# Mutational analysis of a nanobody directed at a YdhG-like protein

The target was a bacterial YdhG-like domain-containing protein.

Target sequence: MNANPDSVVEQVFTSYPVGIREPLLELRALIIEVAAATEGVGPLTETLKWGQPSYLTEQSKSGTTVRIDQFDEGHVAVLVNCQTTLIETARIAFPDLTYSKSRAIVLPTSDELPRDELGLFIAMALTYKLRK

Starting nanobody, numbered sequentially along the chain: QVQLQESGGGLVQAGGSLRLSCTASGRTSDIKYEGWFRQAPGKDREFVAAIRVIRSYTDNAGSVKGRFTISRDNAKNTVYLQMNSLKPEDTAVYYCAALIDPLIDSRNDFKYWGQGTQVTVSS

Predicted structure:
């Protein structure tokens, strides 16, 4: 996946406040890392959905879309389609994380990201259709 | 907790232009997205355009792409729909909609609705 500093997605990242941008860039890097390390996922397509950076398994069709965005002044979110079972599964596996409805993991920007838990969640999302 | 009021509808000749306005009141600082939908008689309500309040992202339905422009005046809590090159098939009641939830997944997530304004395009 190639970053283009003038792309619409890169402009969106630049538009976030610094305290929000840095954790979102870390989440982006983790999504790319997990995709590369997970068999069957293949290359991701990076785009915007509703103004949110979004990561699609268009080529492999292995999973469901992962989105990231600012949640509020002090939080970021990792979002998935509310019709999946991913958040339900995550609540059981990672009960100490914060969730919103059946759509999102909500993460404070004041803390280091829980990379191990997030990495497992992202892998589940990116392979969602391989397990179905 | 958010109230929306549309204005600017009316009768217009095909090829003409019209600008719709939607003013929000109440807990307007919570609004994350606003949009326009329309409903022609006997048809389902359909998406027209949406705008993200912060970081100014816009999205338009394909049927109005290049003809309609959504914009927002943040100081007035007002969203606009500029409609150019109007066609008889654009005839509908136009609804303003808003979402206060940062977690949007689809067009079905819009929760607050205005009462609608009629646009009629004569041939």
């Amino acid at each position: 996946m190639n970053a283009n500093p003038d792309s619409v997605v890169e402009q969106v990242f630049t538009s976030y406040p610094v305290g929000i941008r840095e954790p979102l860039l870390e989440l982006r890097a983790l999504i790319i890392e997990v995709a590369a390390a997970t068999e069957g996922v293949g290359p991701l397509t990076e785009t915007l959905k509703w103004g949110q950076p979004s990561y699609l398994t268009e080529q492999s069709k292995s999973g469901t879309t992962v989105r990231i965005d600012q949640f509020d002044e002090g939080h970021v979110a990792v979002l998935v389609n509310c019709q999946t079972t991913l958040i339900e599964t995550a609540r059981i596996a990672f009960p100490d994380l914060t969730y919103s409805k059946s759509r999102a993991i909500v993460l404070p920007t004041s803390d280091e990201l829980p990379r191990d838990e997030l990495g497992l969640f992202i892998a589940m999302a990116l392979t969602y259709k391989l397990r179905k | 907790q958010v109230q929306l009021q549309e204005s600017g509808g009316g009768l217009v000749q095909a090829g003409g232009s019209l600008r719709l306005s939607c003013t929000a009141s109440g807990r307007t600082s919570d609004i994350k997205y606003e949009g326009w939908f329309r409903q022609a008689p006997g048809k389902d309500r359909e998406f027209v355009a949406a705008i993200r309040v912060i970081r100014s992202y816009t999205d338009n339905a394909g049927s109005v792409k290049g003809r309609f422009t959504i914009s927002r005046d943040n100081a007035k809590n007002t969203v606009y729909l500029q409609m150019n090159s109007l066609k008889p098939e654009d005839t509908a009641v136009y609804y303003c909609a808003a979402l206060i939830d940062p977690l949007i997944d689809s067009r079905n997530d819009f929760k607050y609705w205005g009462q609608g304004t009629q646009v009629t395009v004569s041939s």

All structures and effects on binding described here came from structure prediction, not from laboratory measurement.

Step 1. A50M/D109W was strongly disfavored by the calculation. In the parent sequence, A50 of CDR2 only grazed target W50, while D109 of CDR3 formed a salt bridge with target R103. Both replacements added bulk, and tryptophan removed the negative charge. The model could not place the variant reliably, so crowding remained only a possible cause. The parent sequence was kept.

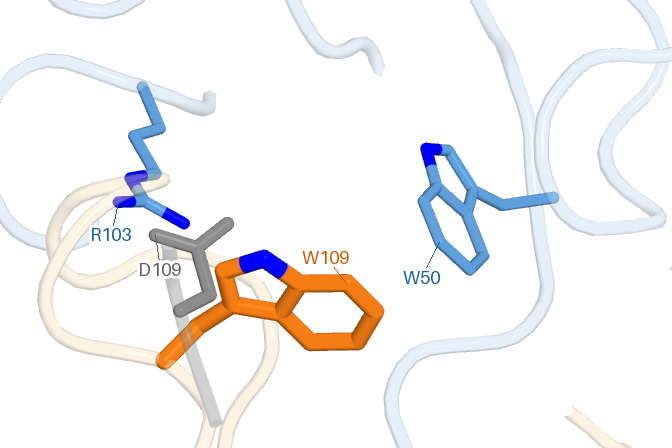
D109W near target W50 and R103, with the variant laid onto the parent's pose (old side chain gray, new one orange, target residues blue). Only one of the repeated predictions is pictured each time, with dashes for its possible hydrogen bonds; a bond that most other predictions lack is treated as absent in the text.

Step 2. Y57L/R107L was predicted to destabilize the complex severely and was discarded. Y57 of CDR2 had rested against target L48, W50 and G51, and R107 of CDR3 against the same tryptophan. No dependable pose emerged. Leucine is hydrophobic, but it probably could not match the broad face of tyrosine or the reach of arginine.

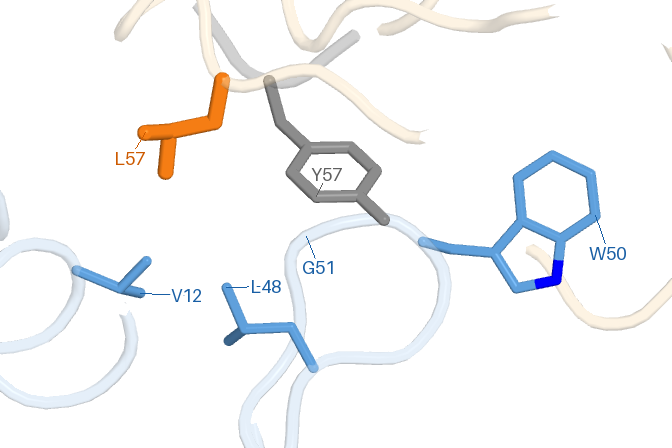
Y57L with target V12, L48, W50 and G51.

Step 3. With Y57D/L103I/R107W, the nanobody was much less likely to bind, by the model, and its placement was uncertain. Aspartate put a charge where Y57 had covered a largely nonpolar patch, and tryptophan enlarged a neighbor of target W50. Isoleucine changed the branching of L103, a CDR3 residue that had touched target F71, L79, R103 and A104. Any of these could have been responsible, and none was kept.

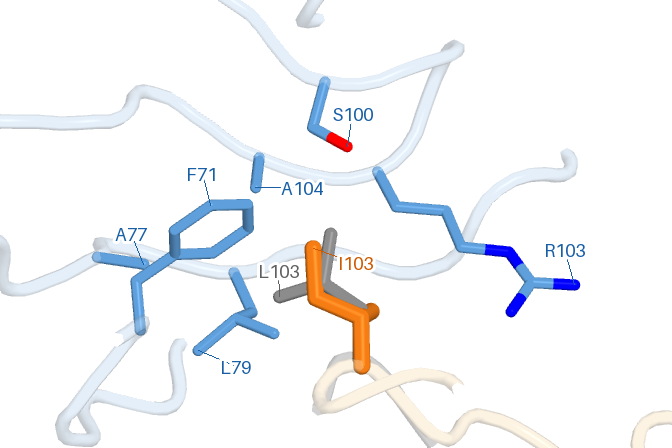
L103I among target F71, A77, L79, S100, R103 and A104.

Step 4. The calculation disfavored Y57V/P102N, leaving the parent sequence in place. Valine retained only the contact with target G51. In CDR3, N102 preserved the backbone hydrogen bond to target Q52 but traded proline's packing against F71 for a hydrogen bond to the Q70 backbone. Binder R55 also lost its salt bridge with target D69. The new polar bond apparently did not repay these losses.

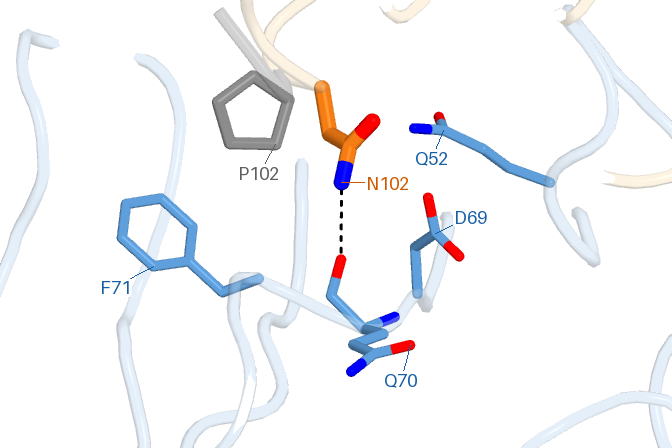
P102N beside target Q52, D69, Q70 and F71.

Step 5. R52I/Y57Q/S106M was strongly disfavored by the calculation and was dropped. R52 of CDR2 had formed a salt bridge with target D69 and a hydrogen bond to the G51 backbone, neither of which an isoleucine side chain can make. Glutamine removed the ring at 57, and methionine enlarged a CDR3 residue that had scarcely reached target W50. Without a credible pose, these effects could not be separated.

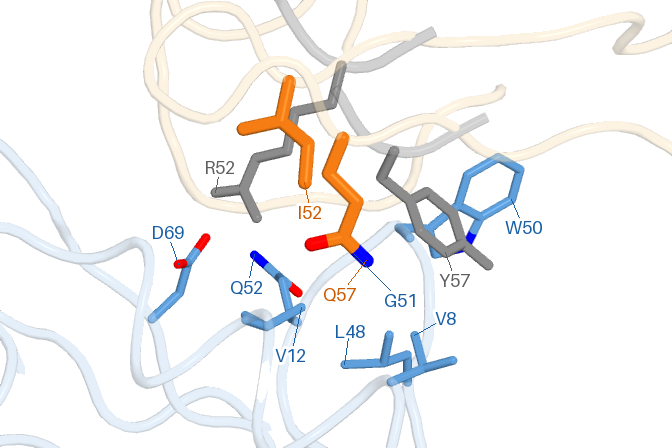
R52I and Y57Q with target V8, V12, L48, W50, G51, Q52 and D69.

Step 6. R52G/P102L/D109A made binding less likely, by the model, and was not retained. L102 reached target L79 as well as F71, but G52 and A109 made no lasting contacts, so their salt bridges to target D69 and R103 disappeared. The nanobody shifted, and its Y33 stopped packing against target W50. Any benefit from leucine may have been masked by the loss of two polar anchors.

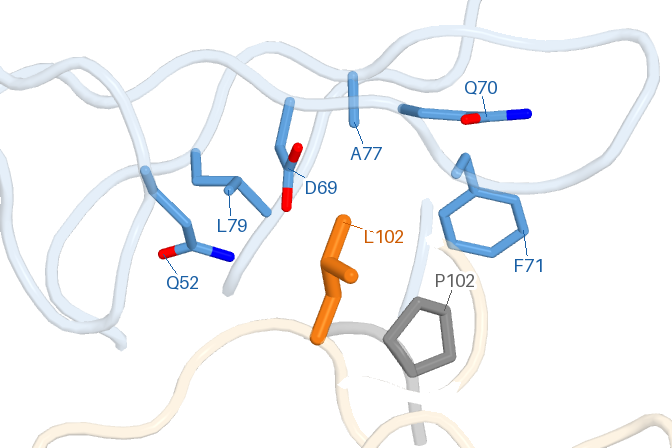
P102L with target Q52, D69, Q70, F71, A77 and L79.

Step 7. A large destabilization was predicted for R52E/R55A/Y57K, which gave no reliable pose and was set aside. The mutations removed both CDR2 arginines that had paired with target D69 and introduced a glutamate that would probably repel it. Alanine was also too short to replace R55 against target S15 and Y16, while lysine brought charge to the nonpolar site of Y57.

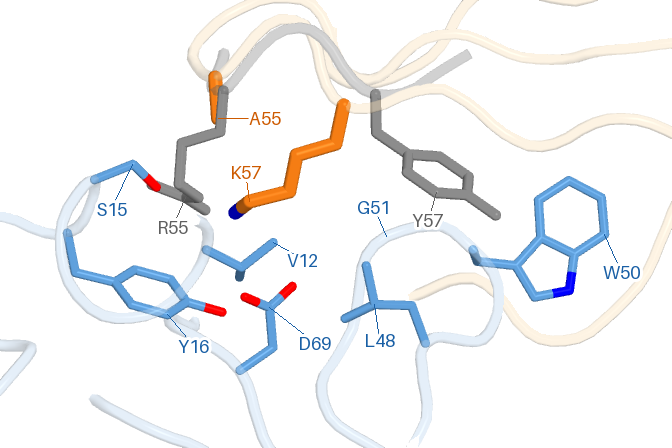
Y57K and R55A with target V12, S15, Y16, L48, W50, G51 and D69.

Step 8. Y33R/R107H was neither favored nor disfavored by the calculation, so the parent sequence stood. R33 of CDR1 reproduced tyrosine's packing against target W50 and its hydrogen bond to that residue's backbone. H107 also stayed against W50, although binder L103 lost some contacts. Guanidinium and imidazole groups are both flat, which may explain why they were tolerated beside an indole ring.

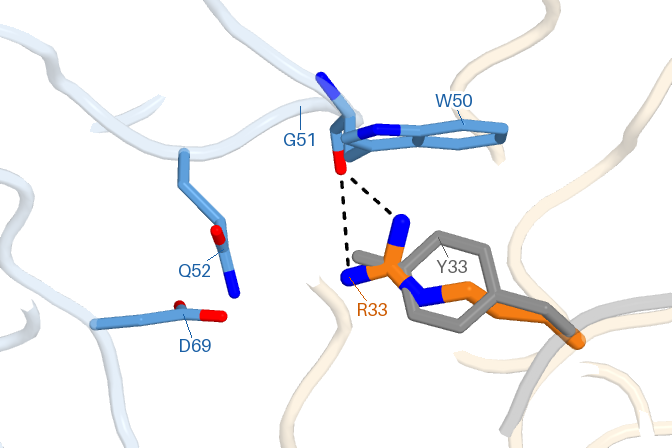
Y33R with target W50, G51, Q52 and D69.

Step 9. R55H/D109Q left the predicted stability about unchanged and was not adopted. H55 gave up the bonds to target D69 and Q70 but added packing against V12 and a hydrogen bond to S15, both helical residues. Q109 lost the salt bridge with target R103, against which binder D105 now packed. The gains may have offset the losses, or those salt bridges may have contributed little.

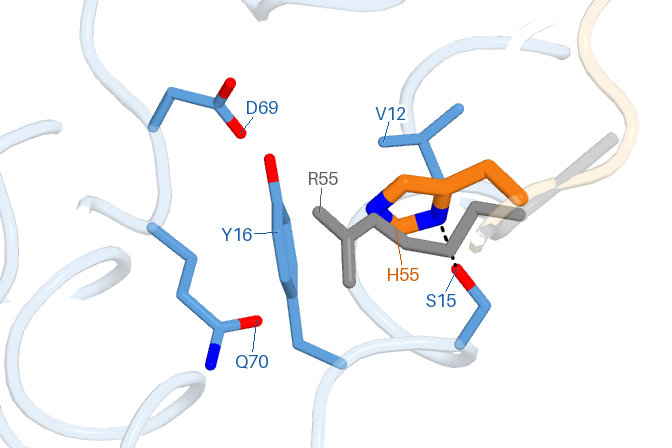
R55H with target V12, S15, Y16, D69 and Q70.

Step 10. P102I/R107H was strongly favored by the calculation and became the parent sequence. I102 kept the backbone hydrogen bond to target Q52 and covered both F71 and L79, which binder L103 left in favor of target K101. H107 remained against target W50. Binder D105 gained a salt bridge with target R103 and contact with N81, while binder R55 lost its bridge to D69. Since R107H had been part of a neutral pair in step 8, a better hydrophobic fit at 102 was the likelier explanation, although P102I was never tested alone.

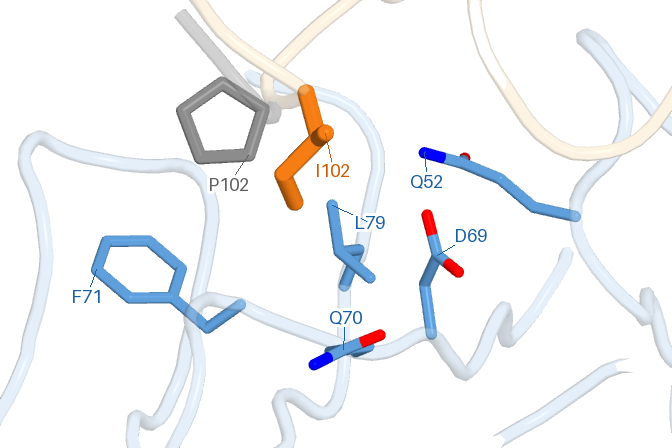
P102I with target Q52, D69, Q70, F71 and L79.

Step 11. Relative to the new parent sequence, R52M/L103F was predicted to destabilize the complex, and it was rejected. M52 touched target G51 but made neither of arginine's polar bonds, although binder R55 regained D69. F103 spread across target L79, S100, K101, R103 and A104, yet the backbone hydrogen bond to R103 vanished. Binder D105 lost its bond to the target C82 backbone, and D109 lost its salt bridge. The larger ring may have bought packing at the expense of polar geometry.

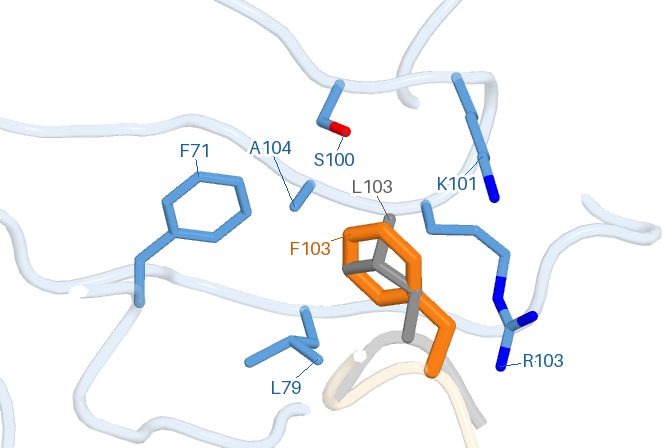
L103F among target F71, L79, S100, K101, R103 and A104.

Step 12. The model rated R55L/I102F/I104V much less likely to bind, and it was discarded. L55 kept contact with target S15 but lost Y16 and the hydrogen bond to Q70. In CDR3, F102 additionally reached target A104, and V104 preserved isoleucine's contact with W50 and backbone bond to R67. Binder D105, however, disengaged from target N81 and C82. Weaker anchoring at 55 and 105 plausibly outweighed the extra aromatic surface.

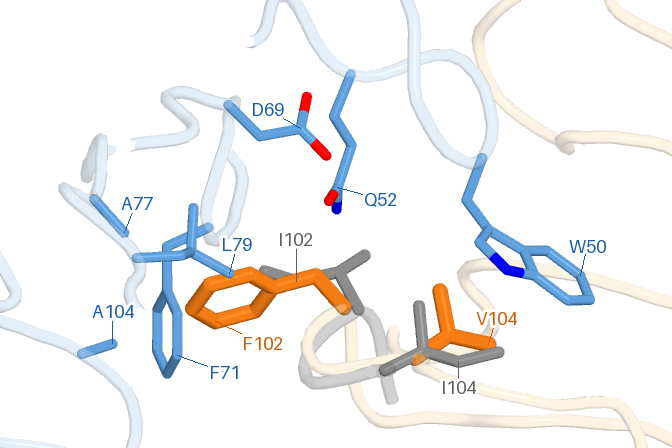
I102F and I104V with target W50, Q52, D69, F71, A77, L79 and A104.

Step 13. I100G/D101T was predicted to stabilize the complex and was carried forward. Neither new CDR3 residue made a persistent contact, and the salt bridge from D101 to target K101 was lost. Binder L103 moved from that lysine back to target F71. The contacts offered no clear explanation, though glycine may have let the loop settle differently.

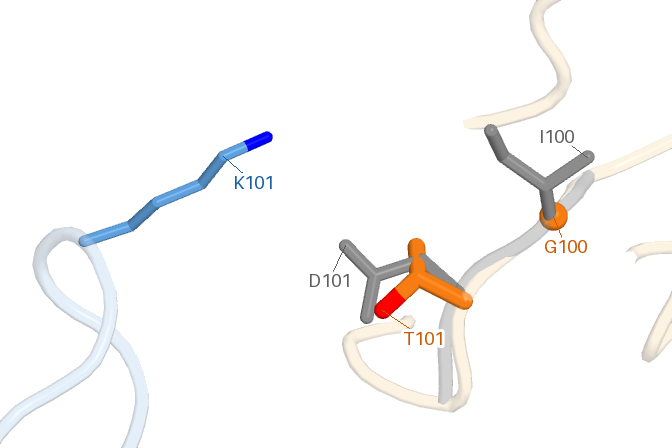
D101T and I100G near target K101.

Step 14. Y57R/L103R was strongly disfavored by the calculation, which found no trustworthy pose, and the parent sequence was retained. One arginine replaced the ring lying against target L48, W50 and G51. The other replaced a leucine touching target F71 and R103, bringing positive charge close to the target's own arginine. Both lost packing and repulsion were plausible causes.

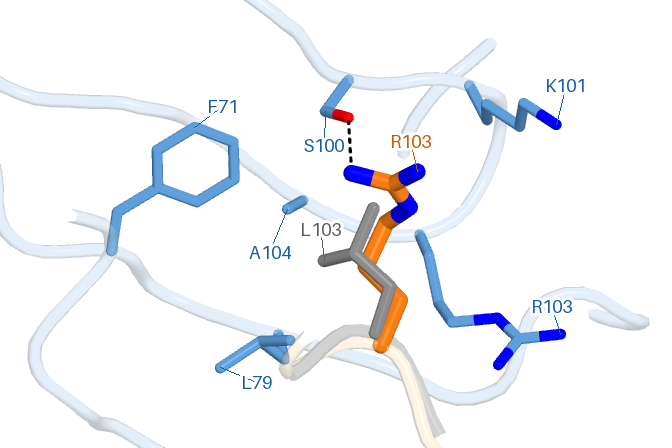
Binder mutation L103R among target F71, L79, S100, K101, R103 and A104.

Step 15. R52H/D105Y/S106V made binding far less likely, by the model, and was abandoned. D105 of CDR3 had bridged target R67 and R103 and hydrogen-bonded to the C82 backbone, and tyrosine removed its charge. Histidine probably could not replace the salt bridge from R52 to target D69, while valine added bulk near W50. The variant's position was too uncertain to show which mattered most.

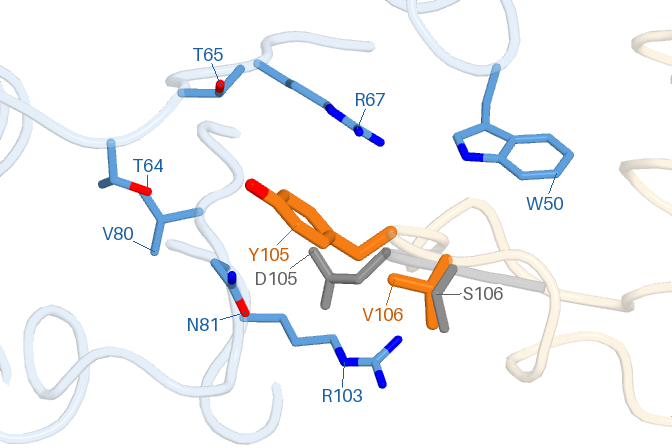
D105Y and S106V with target W50, T64, T65, R67, V80, N81 and R103.

Step 16. The calculation also disfavored D105Y/F110Y, which was not kept. Y105 lay against target R67, L79, V80, N81 and R103 and hydrogen-bonded to the backbones of V80 and R103, but both salt bridges were gone. At CDR3 position 110, tyrosine only brushed target W50, where phenylalanine had packed. The result suggested that wider contact could not make up for lost charge pairing and a looser hold on the tryptophan.

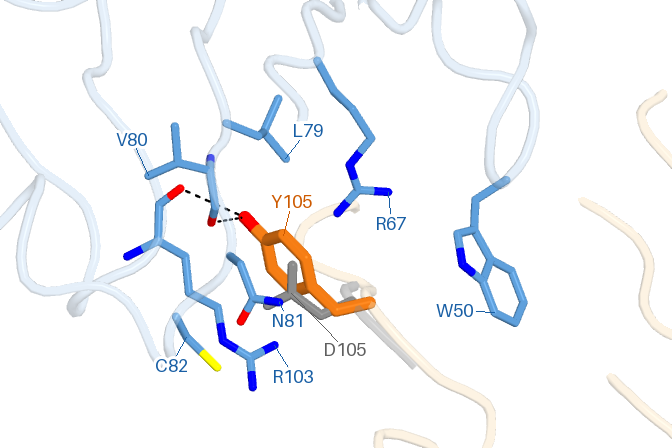
D105Y with target W50, R67, L79, V80, N81, C82 and R103.

Step 17. Y33F/R52N/I54P was more likely to bind, by the model, and became the parent sequence. F33 still packed against target W50 but, lacking a hydroxyl, lost the hydrogen bond to its backbone. N52 now bonded to that backbone, giving up arginine's links to target G51 and D69. P54, like isoleucine before it, made no lasting contact, though it may have stiffened CDR2. Binder R55 gained packing against target V12 and hydrogen bonding to S15. Asparagine thus appeared to take over the role of the tyrosine hydroxyl, but the gain could be credited only to the three mutations together.

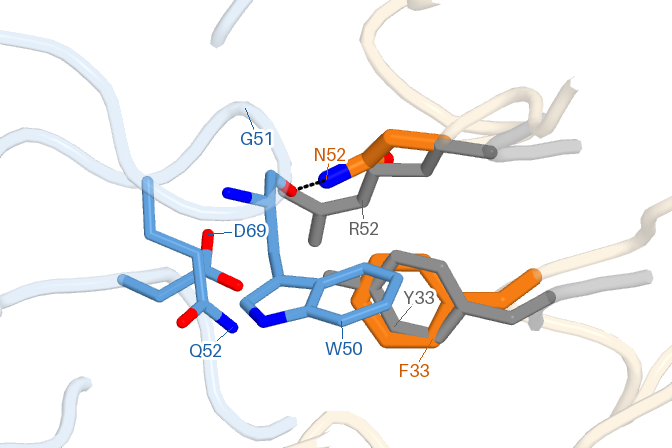
R52N and Y33F with target W50, G51, Q52 and D69.

Step 18. R55H/F110W was predicted to destabilize the complex greatly and was rejected. H55 retained target V12 and a hydrogen bond to S15 but lost Y16 and the bond to the S15 backbone. W110 no longer held contact with target W50. The tolerance of R55H in step 9 pointed toward the oversized ring at 110, although the parent sequence had since changed and histidine might also have contributed.

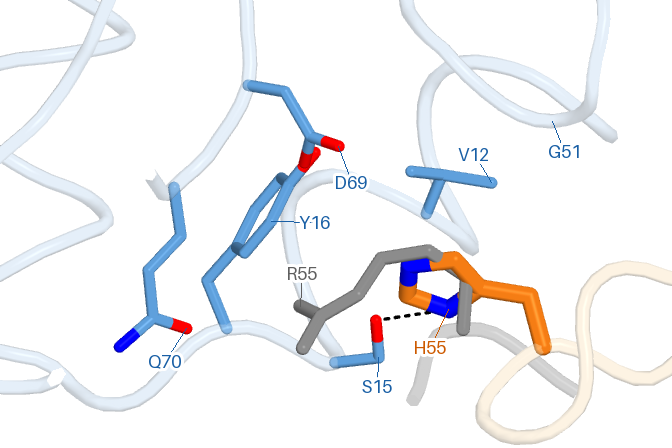
R55H with target V12, S15, Y16, G51, D69 and Q70.

The best design was that of step 17, carrying Y33F/R52N/I54P/I100G/D101T/I102 in place of P102/R107H. It was strongly favored by the calculation over the starting nanobody, and its interface was predicted with confidence.

Final sequence: QVQLQESGGGLVQAGGSLRLSCTASGRTSDIKFEGWFRQAPGKDREFVAAINVPRSYTDNAGSVKGRFTISRDNAKNTVYLQMNSLKPEDTAVYYCAALGTILIDSHNDFKYWGQGTQVTVSS

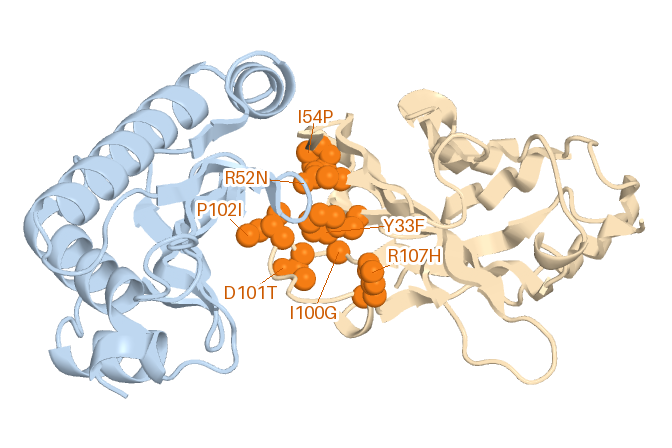
The final complex, with the target pale blue, the nanobody pale orange and side chains that differ from the start shown as orange spheres.

The predictions favored a binder that surrounded target W50 with flat or hydrophobic side chains, supplied by F33, Y57, I104, H107 and F110, and that hydrogen-bonded to its backbone, as N52 did. They favored isoleucine at binder position 102 against target F71 and L79, with the backbones of binder residues 102, 103 and 104 bonded to target Q52, R103 and R67, respectively. At the polar edges, they favored a carboxylate at 105 between target R67 and R103, supported by D109, and a long hydrogen-bonding side chain at 55 against target V12, S15 and Y16. Salt bridges to target D69 and K101 were dispensable in the combinations adopted.

Every variant that replaced binder Y57, L103, D105 or F110 was disfavored, although each carried other mutations as well. The predictions therefore argued against removing the ring at 57, neutralizing 105, placing positive charge beside target R103, or enlarging side chains at the cost of established hydrogen bonds and packing.